User: The target is the insect sex-regulated protein janus-A: MFIKRILNNSFRNLSNLIKMSIDARLDAVPLVEIDSGIFKYVLIKVYGKEDSDGKESQKSIVRGFLRAEWHADIYEEVSTSIRALGLDCECLGGGRIEHKKNEKRIKVYGYSQGYGKADHEEAKKILLTKYRNYEIECSDEGY

The starting design is an 82-residue minibinder: QTPDDEQFEAGLEEILQENYPDSAEHRERARQYYRRQRAALRQLRRLRKAGASPEALEAQEEAVRKAFADRREFWNEYARRA

Computed backbone of the complex, before any changes:
Amino acid sequence: MFIKRILNNSFRNLSNLIKMSIDARLDAVPLVEIDSGIFKYVLIKVYGKEDSDGKESQKSIVRGFLRAEWHADIYEEVSTSIRALGLDCECLGGGRIEHKKNEKRIKVYGYSQGYGKADHEEAKKILLTKYRNYEIECSDEGY
Amino acid sequence: QTPDDEQFEAGLEEILQENYPDSAEHRERARQYYRRQRAALRQLRRLRKAGASPEALEAQEEAVRKAFADRREFWNEYARRA
């Protein structure tokens, strides 16, 4: 809901965001946006300002939606939104998330056949920023 | 090589062992398809950074789709023989 409200206000928010520095825009990208249930997820690296040495500010984000049939559906939707903010990004692989909201449990497992296997331990660290009291498990089983 | 390259290769090796367990030759061939996918995606990013024309971007997007389709067809051919 909160993330959808930000996106739904994009005309006003985009005008304000364009006035911000590139790295402030990077900081405004939410770290986590996932549904409840069982769905595909992708790990995405988002790039900000490039310094004089060519080194770019960056952070990784987790995205996963019940509505997505393929990992590509998630990445294409999210990458379009990120590029509309004037930022660049790259898919670091994918997998699947089982989010049992009532039990405060998340399982991160599997891989994307096309994009490769995401670093599930990195995804766990990112998920914990939003789901602080959750038990989060990474598994090598399945896809 | 960068830390991102190392992580890509490590994740790739896990997928290759899982999907092509019986054939080092197929693992090596599949590895090249995955590297071509990654290279195509990274080229698209380079073109965007460089402010490439819409035509150049569309051509590279088609190249990415082809690289993914080629890898998928290689897997499908292997899986049919299993």

How does it sit on the target?

Advisor: All three binder helices meet a target loop running from Tyr111 to Asp119. Helix 2 also sets Arg42, Arg45 and Lys49 against acidic residues on the target's strands. Every structure and outcome here is computed, with no binding measurement behind it.

User: Take that as the baseline. In the first round, would the binder change Arg45Tyr outcompete it?

Advisor: No, it is predicted to lose heavily. Arg45 lies against target Tyr47 and forms salt bridges with target Glu56 and Asp88. With tyrosine, no reliable binding arrangement emerges, plausibly because a neutral ring cannot replace those charge pairs.

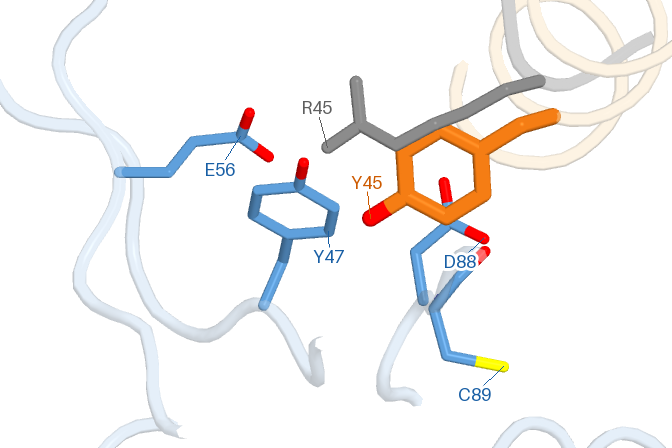
Arg45Tyr overlaid on the earlier pose, with the old side chain gray, the new one orange, and target Tyr47, Glu56 and Asp88 blue. Dashes in these pictures mark polar contacts in a single prediction; a bond that most other predictions lack is treated as absent in the text.

User: Can you tell me whether Glu6Arg damages the interface?

Advisor: No, predicted binding benefits, and this becomes the baseline. Neither side chain at this helix 1 position keeps steady contact with the target, so the contacts do not explain the gain.

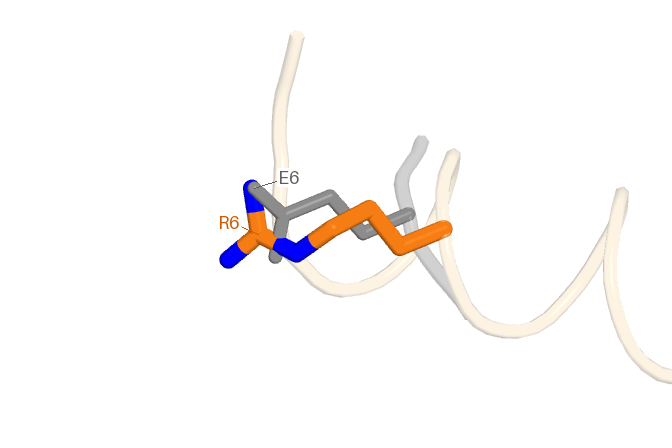
Glu6Arg, with no target residue close enough to draw.

User: What does Glu18Arg do to the strength of the complex?

Advisor: Nothing notable in the prediction, so Glu18 stays. Both side chains rest on target Tyr111 from helix 1. Arginine adds hydrogen bonds to the backbone of target Asp140 and Gly142, but ordering such a flexible side chain may offset them.

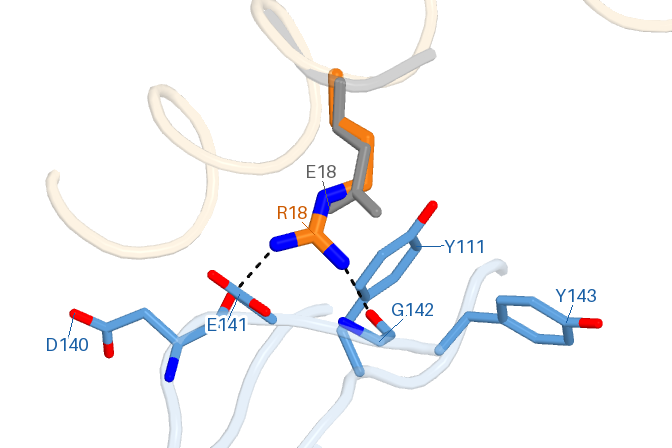
Glu18Arg beside target Tyr111, Asp140 and Gly142.

User: Where does Arg71Met land relative to the baseline?

Advisor: Below it, as modelled. Arg71 in helix 3 leans on target Gln113, which methionine only grazes. Binder Gln37 and Trp75 gain packing against the target loop, while Glu18 loses it. A polar side chain may better suit the target's glutamine.

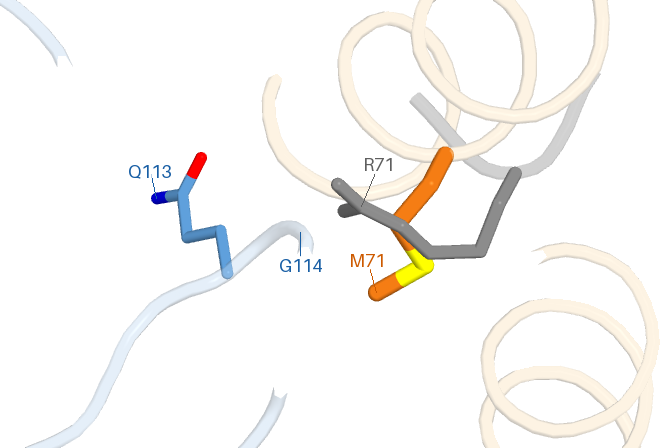
Arg71Met beside target Gln113 and Gly114.

User: Would Lys49Ser + Phe68Thr outcompete the baseline?

Advisor: No, it is expected to lose badly, with no dependable placement on the target. In the baseline, Lys49 pairs with target Glu50 and Glu56, and Phe68 in helix 3 covers target Gly114 and Tyr115. Losing the charge, the ring or both could be responsible.

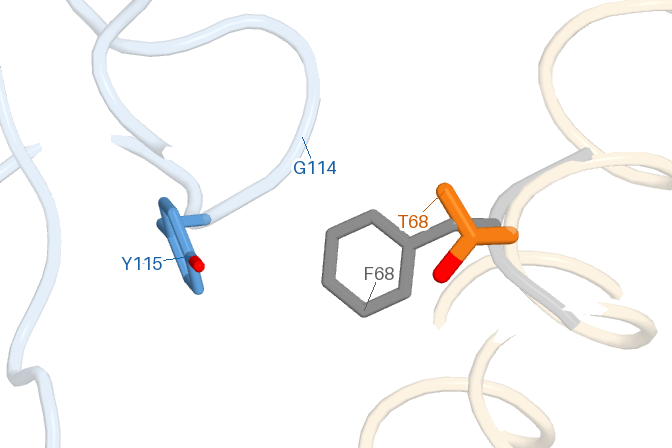
Phe68Thr overlaid on the earlier pose, with target Gly114 and Tyr115.

User: Does Tyr34Phe + Lys49Glu damage the interface?

Advisor: Yes, predicted binding suffers greatly, and the docking becomes uncertain. Phenylalanine lacks the hydroxyl with which Tyr34, in helix 2, can bond to the backbone of target Gln113. Glu49 would face two target acids. Neither effect is isolated here.

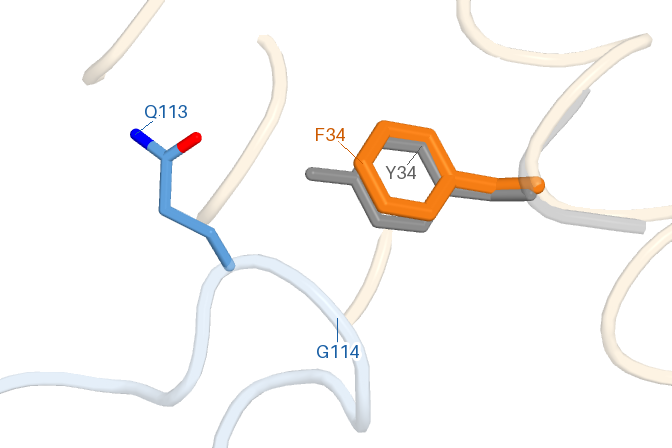
Tyr34Phe overlaid on the earlier pose, with target Gln113 and Gly114.

User: What does Glu14Asp + Tyr34Thr do to the complex?

Advisor: It weakens it sharply in the prediction. Glu14 in helix 1 forms a salt bridge with target Lys117, which aspartate scarcely reaches. Thr34 loses the backbone bond to target Gln113, though binder Trp75 gains contact there. Both replacements may simply be too short.

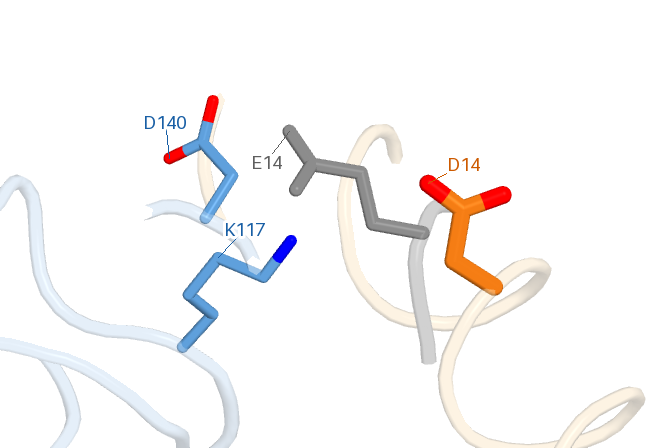
Glu14Asp beside target Lys117 and Asp140.

User: Where does Ile15Tyr + Phe68Thr land?

Advisor: Far below the baseline, with no convincing modelled complex. Ile15 in helix 1 fits against target Tyr111 and Gly116, where tyrosine may be too bulky. The Phe68 ring is also gone again, so the cause remains ambiguous.

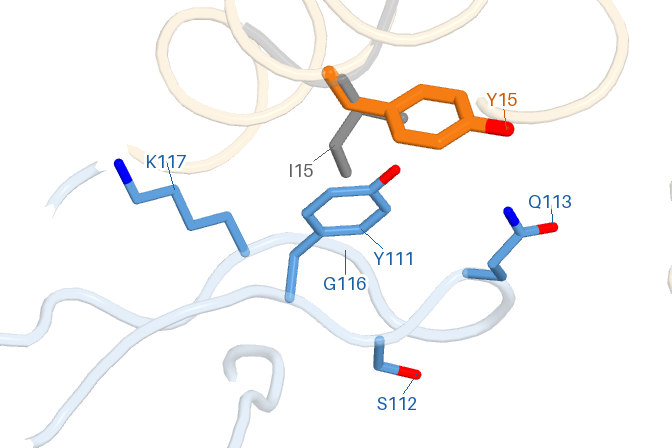
Ile15Tyr overlaid on the earlier pose, with target Tyr111, Gly116 and Lys117.

User: Would Phe68Tyr alone outcompete the baseline?

Advisor: No, it is predicted to lose by a wide margin. One added hydroxyl leaves the binder without a settled position. The fit against target Gly114 and Tyr115 may offer that polar group neither room nor a bonding partner.

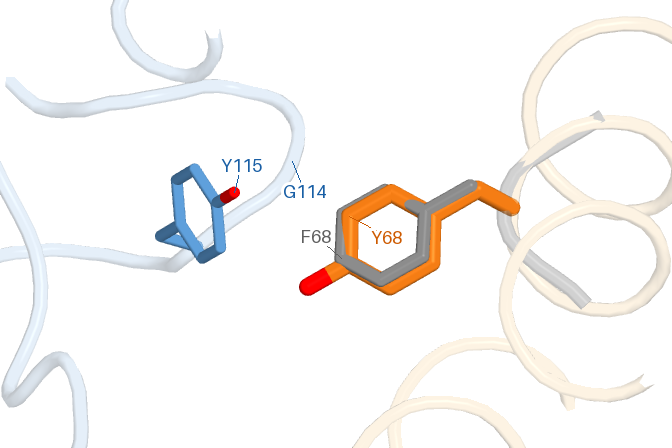
Phe68Tyr overlaid on the earlier pose, with target Gly114 and Tyr115.

User: Does Asp4Phe + Arg45Lys harm the interface?

Advisor: Yes, computed binding suffers severely, and no trustworthy arrangement appears. Phenylalanine removes the salt bridge from helix 1 to target Lys45. At binder position 45, lysine keeps the charge but may span target Glu56 and Asp88 less well than arginine's broad tip. Either change could matter.

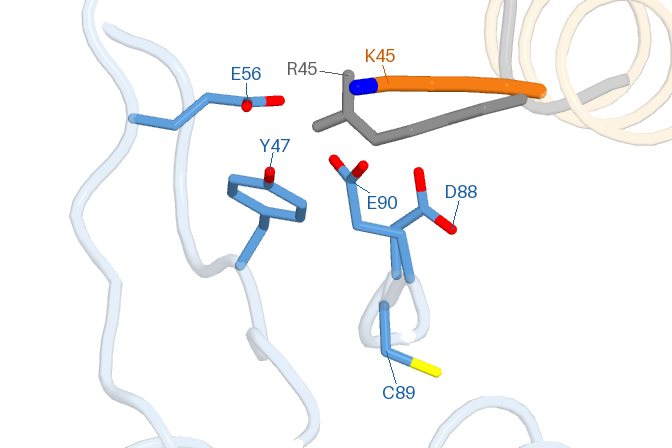
Arg45Lys beside target Tyr47, Glu56 and Asp88.

User: What does Arg48Glu do to the strength of the complex?

Advisor: It is predicted to weaken it greatly, leaving the placement unresolved. Arg48 in helix 2 touches target Arg83 despite their like charges, so reversal might look helpful. However, target Asp88 is nearby, and the wider acidic surface may repel glutamate.

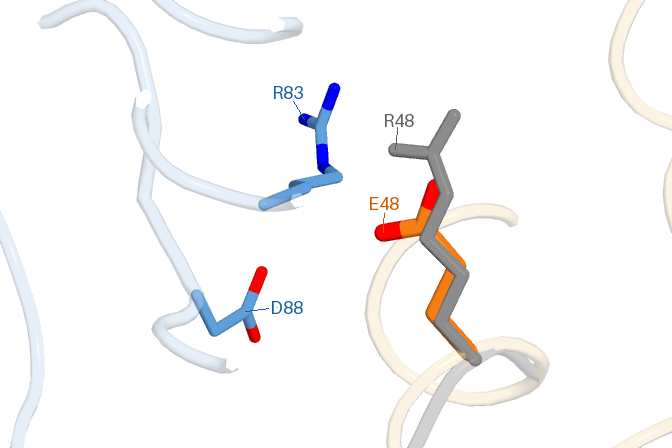
Arg48Glu overlaid on the earlier pose, with target Arg83 and Asp88.

User: Where does Asn19Asp + Arg42Trp land in this round?

Advisor: Far below the baseline in the prediction, without a credible bound position. Asn19 in helix 1 hydrogen-bonds to target Tyr111, and Arg42 pairs with target Glu90. Aspartate gives up the amide donor and tryptophan trades charge for bulk, but their effects cannot be separated.

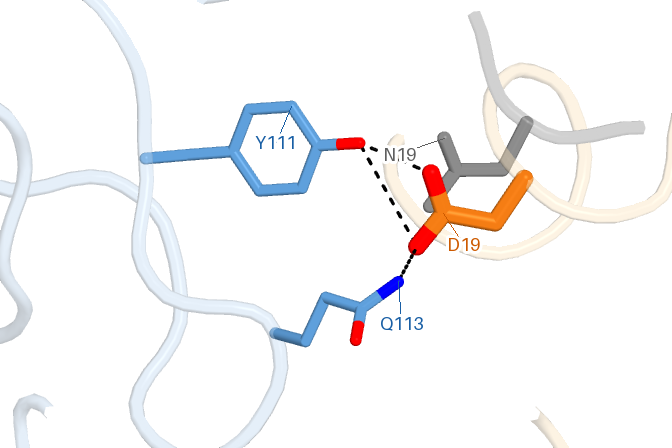
Asn19Asp beside target Tyr111 and Gln113.

User: Would Gln7Asn + Glu14Leu outcompete the baseline?

Advisor: Yes, it is predicted to, and both helix 1 changes carry forward. Asn7 keeps contact with target Asp119 and adds a hydrogen bond to the backbone of target Lys117. Leu14 gives up the salt bridge but still lies along that lysine, whose hydrocarbon stem can suit a nonpolar neighbour. It also removes a negative charge near target Asp140.

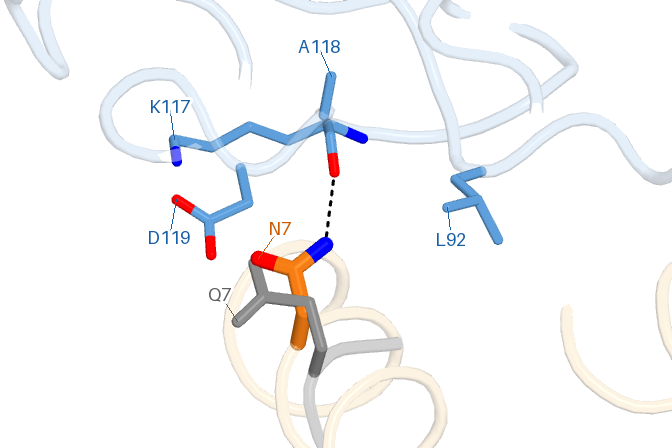
Gln7Asn beside target Lys117, Ala118 and Asp119.

User: Does going back with Leu14Glu damage the interface?

Advisor: Yes, expected binding drops steeply. The salt bridge to target Lys117 returns, but so does the like charge near target Asp140, and binder Asn7 loses its backbone bond. This isolates Leu14 as valuable, perhaps because it avoids repulsion and helps seat the helix.

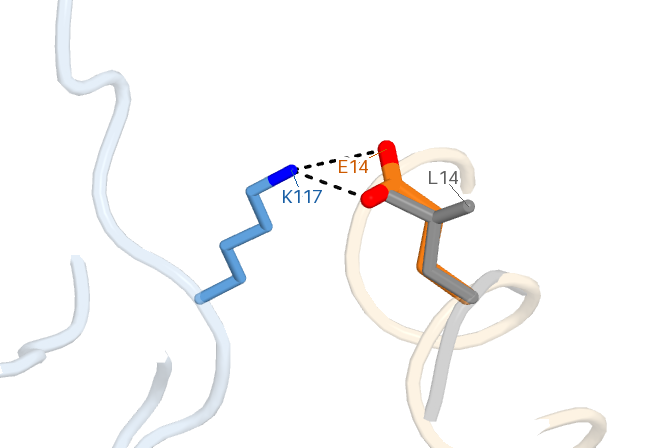
Leu14Glu beside target Lys117.

User: What does Thr2Ser + Leu41Met do to the complex?

Advisor: It strengthens it, as modelled, and both join the baseline. Leu41 in helix 2 only brushes target Tyr115, whereas the longer, flexible methionine settles against it. Binder position 2 has no steady contact either way. Met41 is the likelier contributor, though it is not isolated.

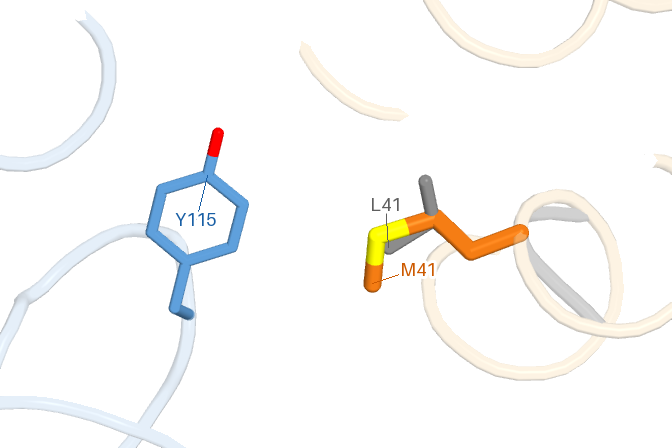
Leu41Met beside target Tyr115.

User: Where does Leu14Glu + Met41Leu land?

Advisor: Far below the baseline in predicted binding. Glu14 again sits near target Asp140, and Asn7 again loses its hydrogen bond. Leu41 does rest on target Tyr115 this time. Since Leu14Glu alone is already very costly, this says little about methionine.

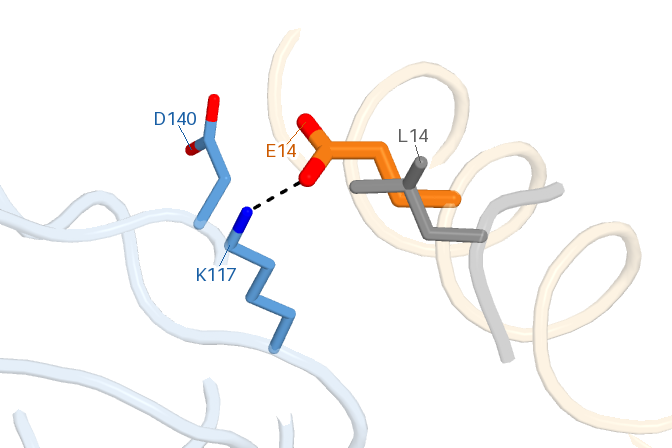
Leu14Glu beside target Lys117 and Asp140.

User: Would Tyr34Gly outcompete the baseline?

Advisor: No, it is expected to fall far behind, with no well-defined complex. Glycine removes the ring and its bond to the backbone of target Gln113, and may loosen helix 2. This single change suggests that Tyr34 matters in its own right.

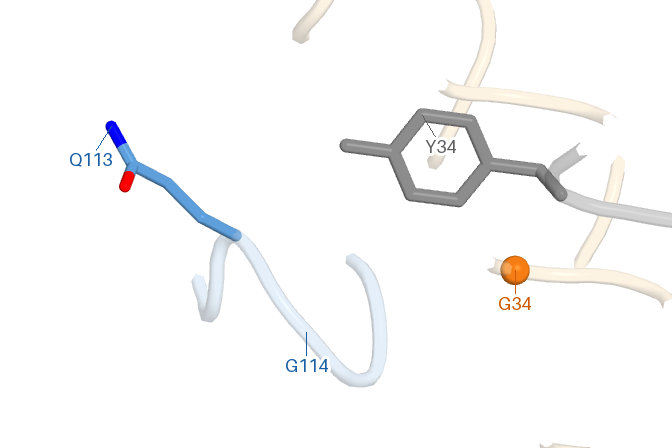
Tyr34Gly beside target Gln113 and Gly114.

User: Does Tyr20Phe + Tyr33His damage the interface?

Advisor: No, predicted binding improves, and both are kept. Neither position 20, in a binder loop, nor position 33, in helix 2, steadily touches the target before or after. Elsewhere, binder Tyr34 and Trp75 gain packing against target Gln113 and Arg71 gains a hydrogen bond to it, while Glu18 eases off target Tyr111. The pair may subtly reposition the helices.

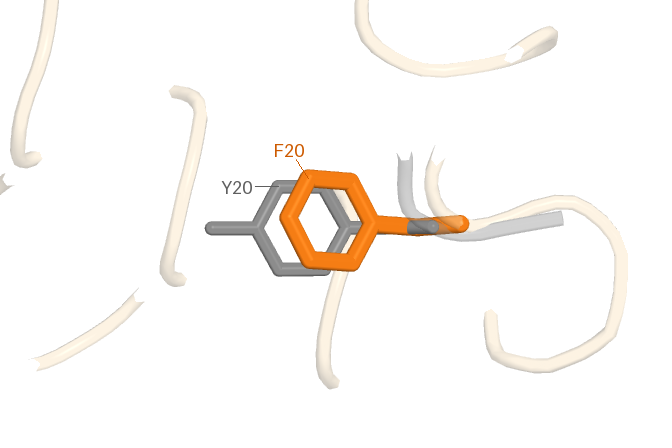
Tyr20Phe, with no target residue close enough to draw.

User: What does Glu18Asn + Arg42Lys do to the strength of the complex?

Advisor: It weakens it in the prediction, so the baseline stands. Asn18 loses glutamate's faint contact with target Tyr111 and Gly142, while Lys42 preserves the salt bridge to target Glu90. Binder Leu14 also comes off target Lys117, which may contribute, but neither change can be singled out.

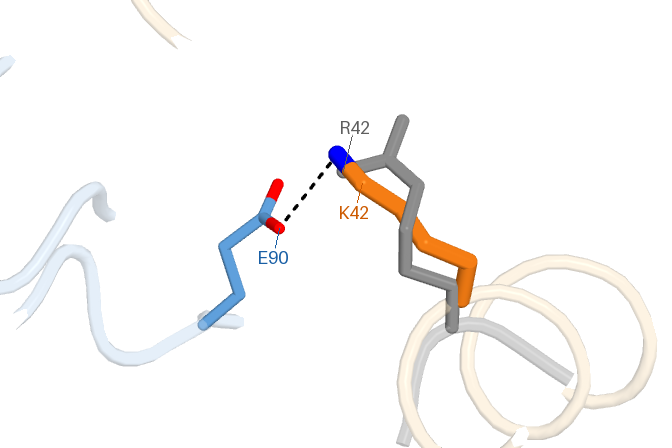
Arg42Lys beside target Glu90.

User: Which design is best overall?

Advisor: The one carrying Thr2Ser + Glu6Arg + Gln7Asn + Glu14Leu + Tyr20Phe + Tyr33His + Leu41Met. It is predicted to bind far better than the start, with a confidently modelled interface.

Its sequence is: QSPDDRNFEAGLELILQENFPDSAEHRERARQHYRRQRAAMRQLRRLRKAGASPEALEAQEEAVRKAFADRREFWNEYARRA

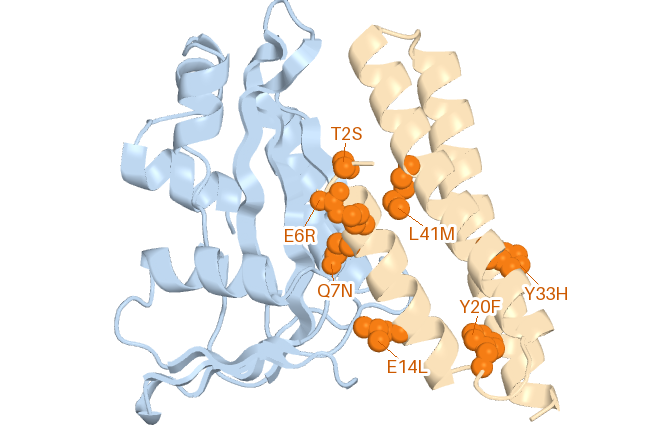
The final complex, with the target pale blue, the binder pale orange and side chains that differ from the start as orange spheres.

User: What does this target want from a binder?

Advisor: The predictions favor positive charge facing the target's acidic strands. Binder Arg42, Arg45, Arg48 and Lys49 together engage target Glu50, Glu56, Asp88 and Glu90, while binder Asp4 pairs with target Lys45.

Along the target loop, they favor nonpolar packing from binder Leu14, Ile15, Met41, Phe68 and Trp75, with hydrogen bonds from Asn7, Asn19, Tyr34, Gln37 and Arg71. Arg6 and the Phe20 and His33 pair are favored too, without steady target contact.

They argue against glutamate at binder position 14 or 48, tyrosine at 45 or 68, glycine at 34 and methionine at 71. Each charge is best judged against its whole neighbourhood, since even a residue that forms a salt bridge can lose to a nonpolar one.